The starting design is a 93-residue minibinder that lays its strands against an N-acetyltransferase from Eubacterium. One loop reaches in among the target's aromatic side chains, while a group of arginines faces an acidic stretch. All structures here are predicted, and each verdict on binding is computed from them rather than measured.

Target sequence: MASGSASFAQKERSCTEMIRKMTEADLERVMEIWLDACIKGQSFIPEDYWRRHAEVVKKDYIPQSEVYVNEQGNAVNGFIAVVGGRHIGALFVDPDCWHQGIGRGLMEYALDRYKGMITLAAYAENDRAVNFYRRLGFEVKEEEIEAESGCREYIMQGESK

Starting binder: QESENILSLFISFRAGGKERKRVLLAYDKKTGELKIFKIMPDLAILLKPVKISEKKAEKKLKVIGEFFEKVDDLKDVSDDYDDIVEFLLNLGD

This is the structural model for those sequences.
């Protein structure tokens, strides 16, 4: 008879951490994360660009998306926005909480819930994000340089689980 | 699960031989609304919502999808999103 085997536990989320649907009470916090992470993580884009779009994101984009938040304790520290049931419109983690697997958890949550091919758009200069998406199974399917800004944009695709 | 009430189509194309445009069309079966979004990294801008029946939305999305399987450049449409949206809404009609 085989004796008990040693198991190596995968890193598990604590019982005080959960992913849930966004409520109206989360909106201001989600907007704080979006803006801060865009400015800090996309520094090749002028900060004013993100600030100019914040109102449209808050009033139109986020409310038109299916948004899930990561809650640790009683604090929201990351979110994922899915547009049209197939496009990851945003995936951000509070910069103060990076490197804890929160982004991976949010993406895996979405990939489990939305079936078929999933798309996202990313700036090529954001190497960290592109590498992160590649590690999650996304591939670059299209790239284009925006003529006025010179910024290279990728469309990436991945499969749901 | 979360997407069963939404029909959607993502398209990417050039307009007027210029820079590539990325558009998501999303129909919400509960509201009867077809929404057309301009897609950019970390940002989506609602260009136009339109009320239509589910049957018309399914047909419209199918026609648009089939069109862009064959066409990568809208040479006869300006790169203005208002013109692009009008083209998309009239395609097949």
């Amino acid at each position: 008879m085989a004796s008990g085997s040693a198991s190596f536990a995968q890193k598990e989320r604590s019982c005080t951490e959960m992913i849930r649907k966004m409520t109206e009470a989360d909106l201001e916090r989600v907007m704080e994360i979006w803006l801060d992470a865009c400015i800090k993580g996309q520094s090749f884009i002028p900060e004013d660009y993100w600030r100019r779009h914040a109102e449209v994101v808050k009033k139109d984009y986020i409310p038109q998306s299916e948004v899930y938040v990561n809650e640790q304790g009683n604090a929201v520290n990351g979110f994922i926005a899915v547009v049209g049931g197939r496009h990851i419109g945003a995936l951000f983690v509070d910069p103060d909480c990076w490197h804890q697997g929160i982004g991976r958890g949010l993406m895996e949550y979405a990939l489990d819930r939305y079936k078929g091919m999933i798309t996202l758009a990313a700036y090529a200069e954001n190497d960290r994000a592109v590498n992160f998406y590649r590690r999650l199974g996304f591939e670059v399917k299209e790239e284009e340089i925006e003529a006025e800004s010179g910024c290279r944009e990728y469309i990436m695709q991945g499969e749901s689980k | 699960q979360e997407s069963e009430n939404i029909l959607s189509l993502f398209i990417s194309f050039r307009a007027g031989g210029k820079e590539r445009k990325r558009v998501l069309l999303a129909y919400d079966k509960k509201t009867g609304e077809l929404k057309i979004f301009k897609i950019m990294p970390d940002l989506a801008i609602l260009l136009k919502p339109v009320k239509i029946s589910e049957k018309k939305a399914e047909k419209k999305l199918k026609v648009i999808g089939e069109f862009f399987e064959k066409v990568d450049d809208l040479k006869d449409v300006s790169d203005d999103y208002d013109d692009i949206v009008e083209f998309l809404l009239n395609l097949g009609d």

Each candidate alters the best design so far. Changed residues belong to the binder, and the partners they touch belong to the target.

## Candidate 1

Problem: Ile6 rests on target Gly84, and loop residue Pro41 on Ala121, Ala122, Tyr123 and Glu153. What does I6T+P41M do?

Solution: Predicted affinity decreases sharply, and no reliable pose emerges. Methionine may be too long for proline's niche, though either change could be responsible.

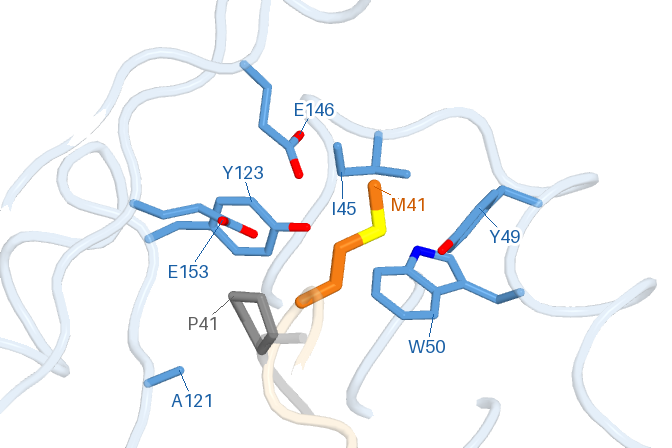
P41M, with the old side chain gray, the new one orange, and target residues including Ala121, Tyr123 and Glu153 blue. Each close-up shows one of several predicted models, with close polar atoms joined by dashes; a bond that most other predictions lack is treated as absent in the text.

## Candidate 2

Problem: On neighboring strands, Ala26 touches target Gly84 and Ile39 touches His87. How does A26G+I39R fare?

Solution: It is expected to hurt. Arg39 hydrogen-bonds to His87, Gly26 grazes Gln64, and the binder shifts, separating its Ser8 from target Arg86. The original nonpolar pair probably seats the strands better.

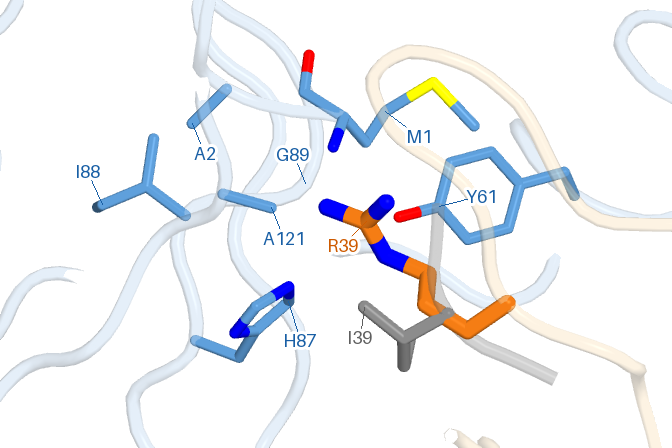
I39R near target Tyr61 and His87.

## Candidate 3

Problem: Loop residue Glu19 hydrogen-bonds to target Ala147's backbone, and strand residue Leu43 touches Tyr49 and His53. What follows from E19R+L43F?

Solution: Predicted affinity increases, and both changes are kept. Arg19 lies against Glu144 and Ile145. Phe43 contacts Tyr49, Trp50, His53, Val57 and Tyr61, and makes a backbone hydrogen bond with Gly89. The ring plausibly fills this aromatic pocket better, though arginine may also suit its acidic surroundings.

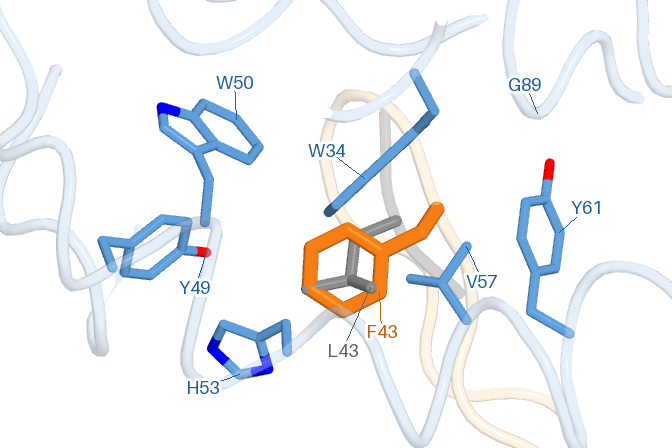
L43F among target Trp50, His53, Val57 and Tyr61.

## Candidate 4

Problem: Pro41 occupies the niche by target Tyr123. Asp42 hydrogen-bonds to Gln42, touches Trp50 and Phe92, and bonds through its backbone to Trp34. What does P41V+D42G do?

Solution: The predicted effect is positive, and both changes carry forward. Val41 retains proline's partners, while Gly42 keeps only the Trp34 bond. Glycine may ease the turn or avoid burying a charge among aromatic rings, but its contribution cannot be separated from valine's.

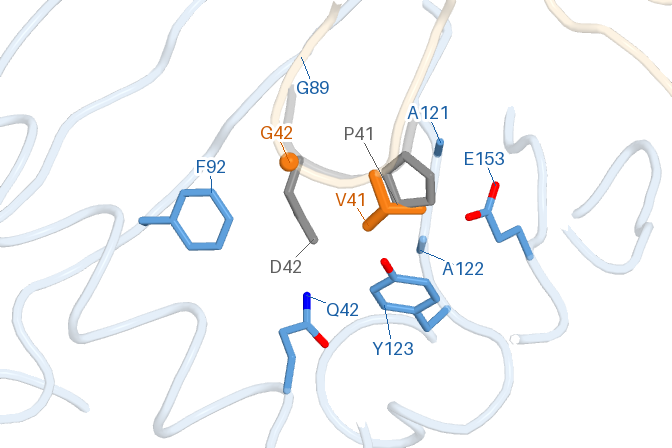
P41V+D42G near target Gln42, Phe92 and Tyr123.

## Candidate 5

Problem: Strand residue Ser12 hydrogen-bonds to target Glu142, and Val41 nestles against Ala121, Ala122, Tyr123 and Glu153. How does S12K+V41L compare?

Solution: It is much less likely to bind, by the model, and cannot be placed with confidence. Leucine may overfill the niche, although Lys12 could contribute.

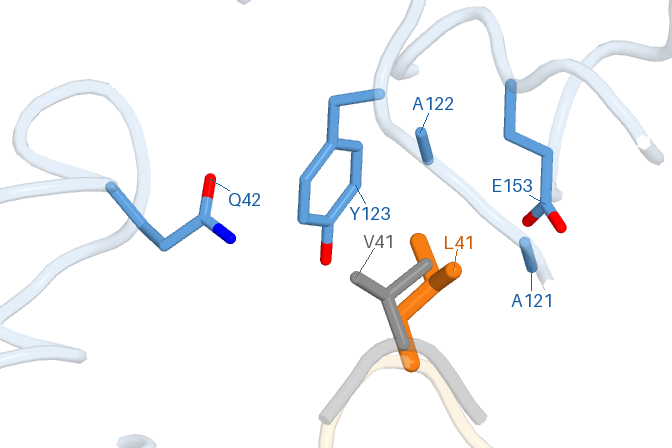
V41L beside target Ala121, Tyr123 and Glu153.

## Candidate 6

Problem: Loop residue Arg20 forms a salt bridge with target Glu142 and touches Glu144; Gly42 bonds to Trp34. What is the effect of R20K+G42K?

Solution: This is expected to be a weaker binder. Lys20 only brushes the glutamates. Lys42 reaches Tyr49, Trp50, His53 and Glu148, but both it and binder Phe43 lose target Trp34. The new contacts apparently fail to cover the losses.

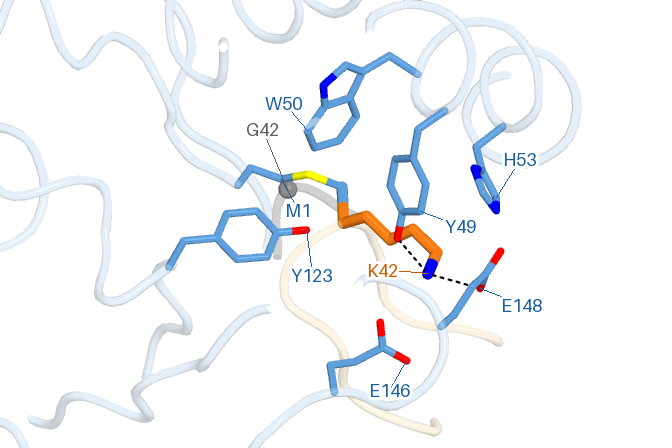
G42K near target Tyr49, Trp50 and Glu148.

## Candidate 7

Problem: Ala26 grazes target Gly84, while Phe43 sits among Trp34, Trp50, His53, Val57 and Tyr61. What does A26S+F43M do?

Solution: Predicted affinity decreases. Ser26 sits much as alanine does, while Met43 loses Trp34 but keeps the other partners. A flexible chain probably fills the pocket less well than a ring.

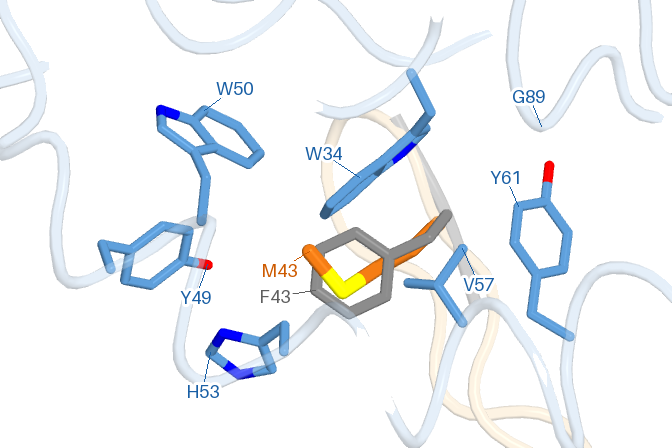
F43M among target Trp34, His53 and Tyr61.

## Candidate 8

Problem: Strand residue Arg22 forms salt bridges with target Glu142 and Glu153 and leans on Ile155. What happens with R22G?

Solution: Predicted affinity is about the same, and the change is not kept. Gly22 makes a backbone hydrogen bond to Glu144, and binder Phe10 gains target Thr119. Such adjustments may compensate, or the bridges may be worth little in competition with water.

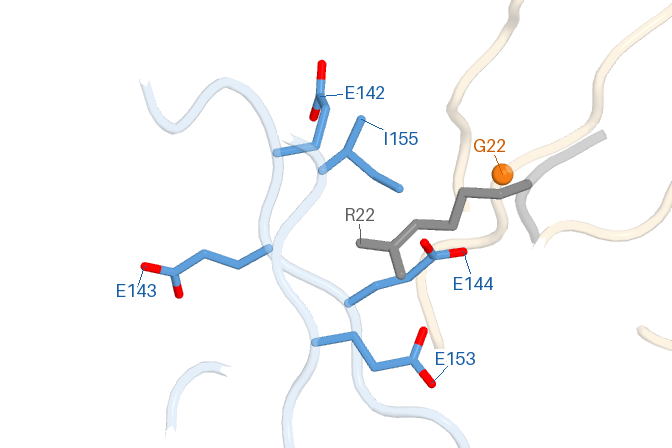
R22G near target Glu142, Glu144 and Glu153.

## Candidate 9

Problem: Ile39 touches target His87, and Phe43 occupies the aromatic pocket. How does I39V+F43L fare?

Solution: The predicted effect is strongly negative. Val39 still meets His87, but Leu43 reaches neither Trp34 nor Trp50. Losing the ring is the likelier cause, though trimming position 39 may add to it.

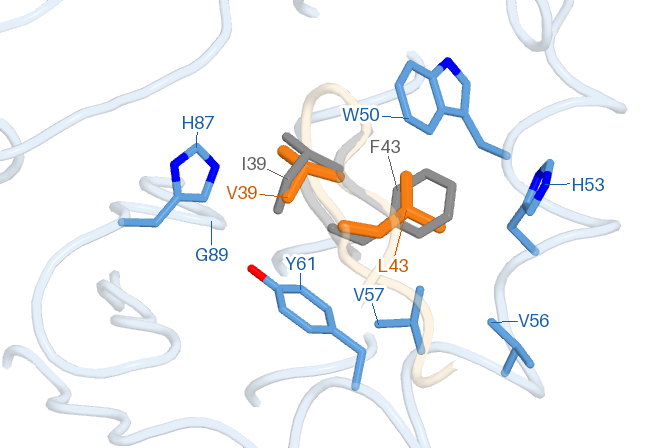
I39V+F43L near target Trp50, Tyr61 and His87.

## Candidate 10

Problem: In the binder's loops, Glu2 hydrogen-bonds to target Tyr68 and Arg19 touches Ile145. What follows from E2K+R19M?

Solution: The predicted effect is neutral, so neither is adopted. Lys2 keeps the Tyr68 bond and meets Glu66, but approaches the like-charged Lys21. Met19 lies along Glu144, Ile145 and Ala147. Both positions seem tolerant.

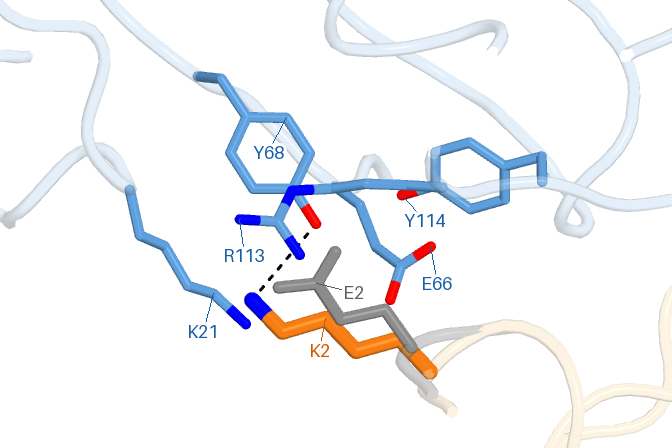
E2K near target Lys21, Glu66 and Tyr68.

## Candidate 11

Problem: Strand residue Leu24 rests on target Val83 and Arg86, and Val41 sits by Ala121 and Tyr123. What does L24M+V41F do?

Solution: It is expected to hurt greatly, leaving no dependable pose. Another bulky residue at 41 suggests crowding, although Met24 is not tested alone.

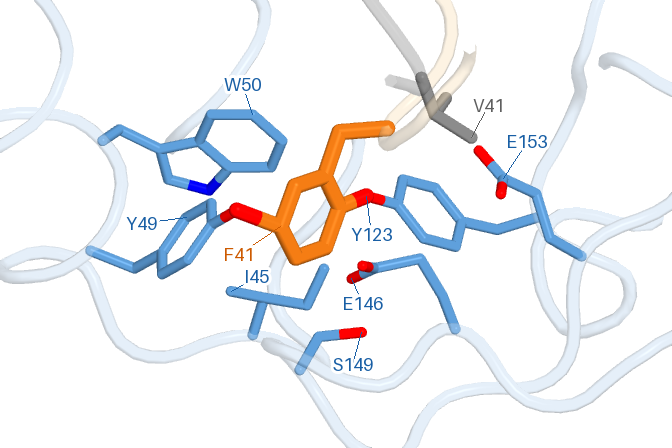
V41F near target Tyr49, Trp50 and Tyr123.

## Candidate 12

Problem: Arg20 and Arg22 both pair with target Glu142, and Arg22 also with Glu153. How does R20Y+R22Y compare?

Solution: It is about as likely to bind, by the model, and the arginines stay. Both tyrosines lie against Glu144, and Tyr22 also against Ile155. Packing can apparently stand in for charge pairing here.

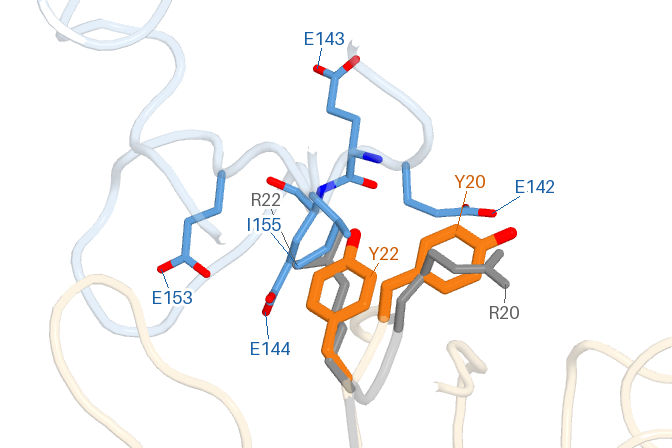
R20Y+R22Y beside target Glu142, Glu144 and Ile155.

## Candidate 13

Problem: Arg20 contacts target Glu142 and Glu144, while strand residue Ala44 touches Tyr61. What is the effect of R20N+A44F?

Solution: Predicted affinity decreases steeply. Asn20 keeps only Glu144, while Phe44 spreads over Tyr61, Gln64 and Val83. The contacts do not readily explain so large a drop. Since candidate 12 gives up Arg20 harmlessly, bulk at 44 is the stronger suspect.

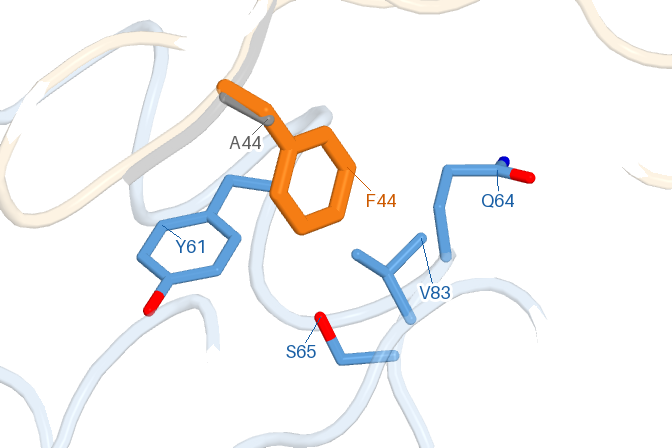
A44F near target Tyr61, Gln64 and Val83.

## Candidate 14

Problem: Glu2 hydrogen-bonds to target Tyr68, and Gly42's backbone to Trp34. What happens with E2Q+G42L?

Solution: The predicted effect is negative. Gln2 trades Tyr68 for Glu66 and Tyr114. Leu42 keeps its backbone bond and adds target Cys38, Gln42, Trp50 and Phe92, yet binder Phe43 loses Trp34. As with lysine, a side chain here may disturb the neighboring ring.

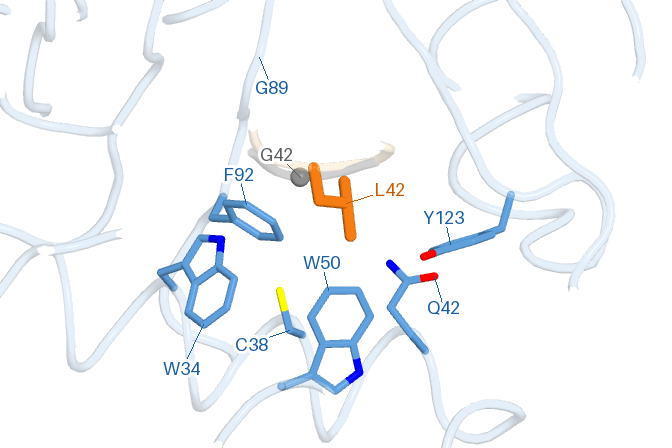
G42L among target Trp34, Cys38, Trp50 and Phe92.

## Candidate 15

Problem: Val41 fills the niche by target Tyr123, and Phe43 the pocket by Val57 and Tyr61. How does V41Y+F43I fare?

Solution: A far weaker binder is expected, with no trustworthy pose. The pair plausibly crowds one site while underfilling the other.

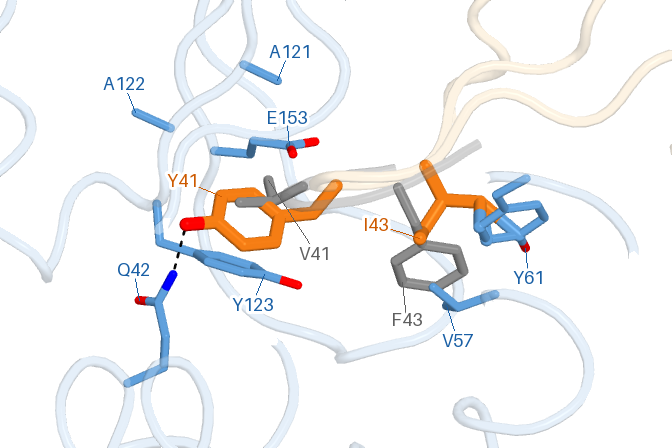
V41Y+F43I near target Val57, Tyr61 and Tyr123.

## Candidate 16

Problem: Ser3, in the binder's N-terminal loop, touches target Gly85 and Tyr114. What does S3N do?

Solution: It is expected to help, and is kept. Asn3 retains both contacts and hydrogen-bonds to the backbones of Gly85 and Lys115. Binder Gln1 now meets target Lys115, and binder Glu2 forms a backbone bond with Arg113. The longer amide probably anchors this end of the chain.

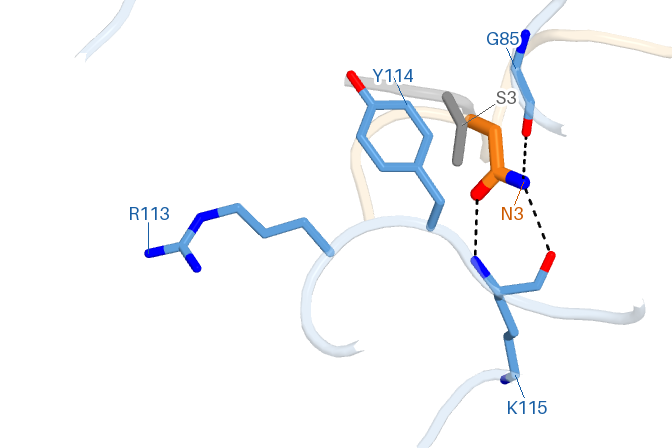
S3N beside target Gly85, Tyr114 and Lys115.

## Candidate 17

Problem: Val41 contacts target Ala121, Ala122, Tyr123 and Glu153, and Gly42 bonds to Trp34. What follows from V41P+G42D?

Solution: Binding becomes less likely, by the model. Pro41 misses Ala122, while Asp42 regains target Gln42, Trp50 and Phe92. This mirrors candidate 4, again suggesting that valine and glycine together suit the turn better.

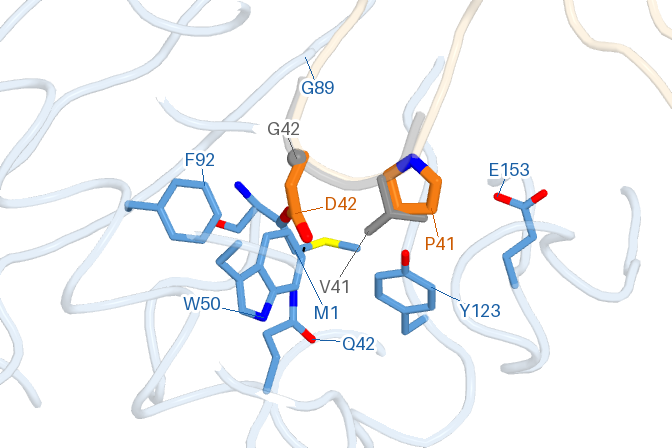
V41P+G42D near target Gln42, Trp50, Phe92 and Tyr123.

## Candidate 18

Problem: Phe43 touches target Trp34, His53, Val57 and Tyr61, with a backbone bond to Gly89. What is the effect of F43N?

Solution: Predicted affinity decreases greatly. Asn43 keeps only His53, and the binder shifts, losing N-terminal contacts with target Arg113 and Lys115. This lone change suggests that the ring anchors the interface in a way a small polar group cannot.

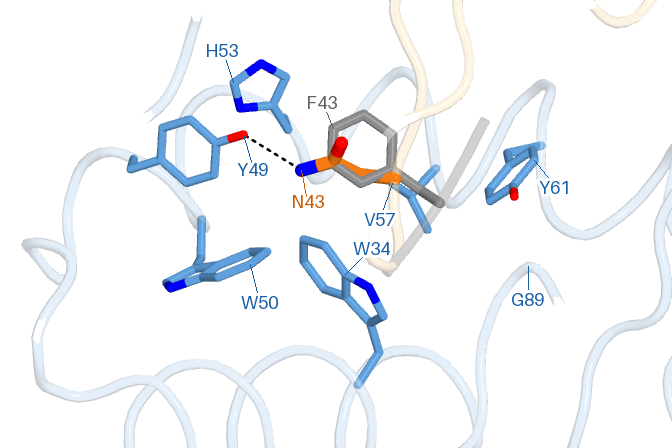
F43N among target Trp34, His53, Val57 and Tyr61.

## What the target wants

The best design overall is candidate 16, carrying S3N+E19R+P41V+D42G+L43F. Its interface is confidently modelled, and it is expected to be a much stronger binder than the start.

Final binder: QENENILSLFISFRAGGKRRKRVLLAYDKKTGELKIFKIMVGFAILLKPVKISEKKAEKKLKVIGEFFEKVDDLKDVSDDYDDIVEFLLNLGD

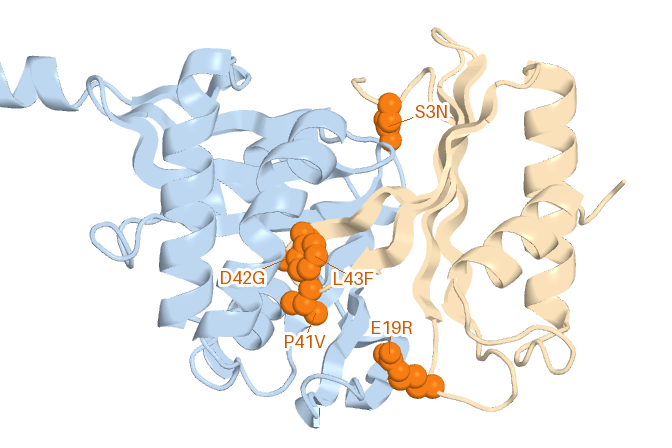
The final complex, with the target pale blue, the binder pale orange and side chains that differ from the start as orange spheres.

The predictions favor a close fit at binder positions 41 to 43 above all. Position 43 does best with phenylalanine in the pocket lined by target Trp34, His53, Val57 and Tyr61. Position 41 favors a compact residue against target Ala121 to Tyr123, preferably valine paired with glycine at 42. Asparagine at 3 adds hydrogen bonds to the target's backbone, and the nonpolar strand residues Leu24, Ala26, Ile39 and Ala44 appear worth retaining. Positions 19, 20 and 22, facing the acidic stretch, seem more forgiving, and their salt bridges appear replaceable.

The predictions disfavor removing the ring at 43 and, on the evidence of paired changes, placing large residues at 41 or 44 or adding a side chain at 42. Around this turn, extra contacts do not by themselves bring higher predicted affinity.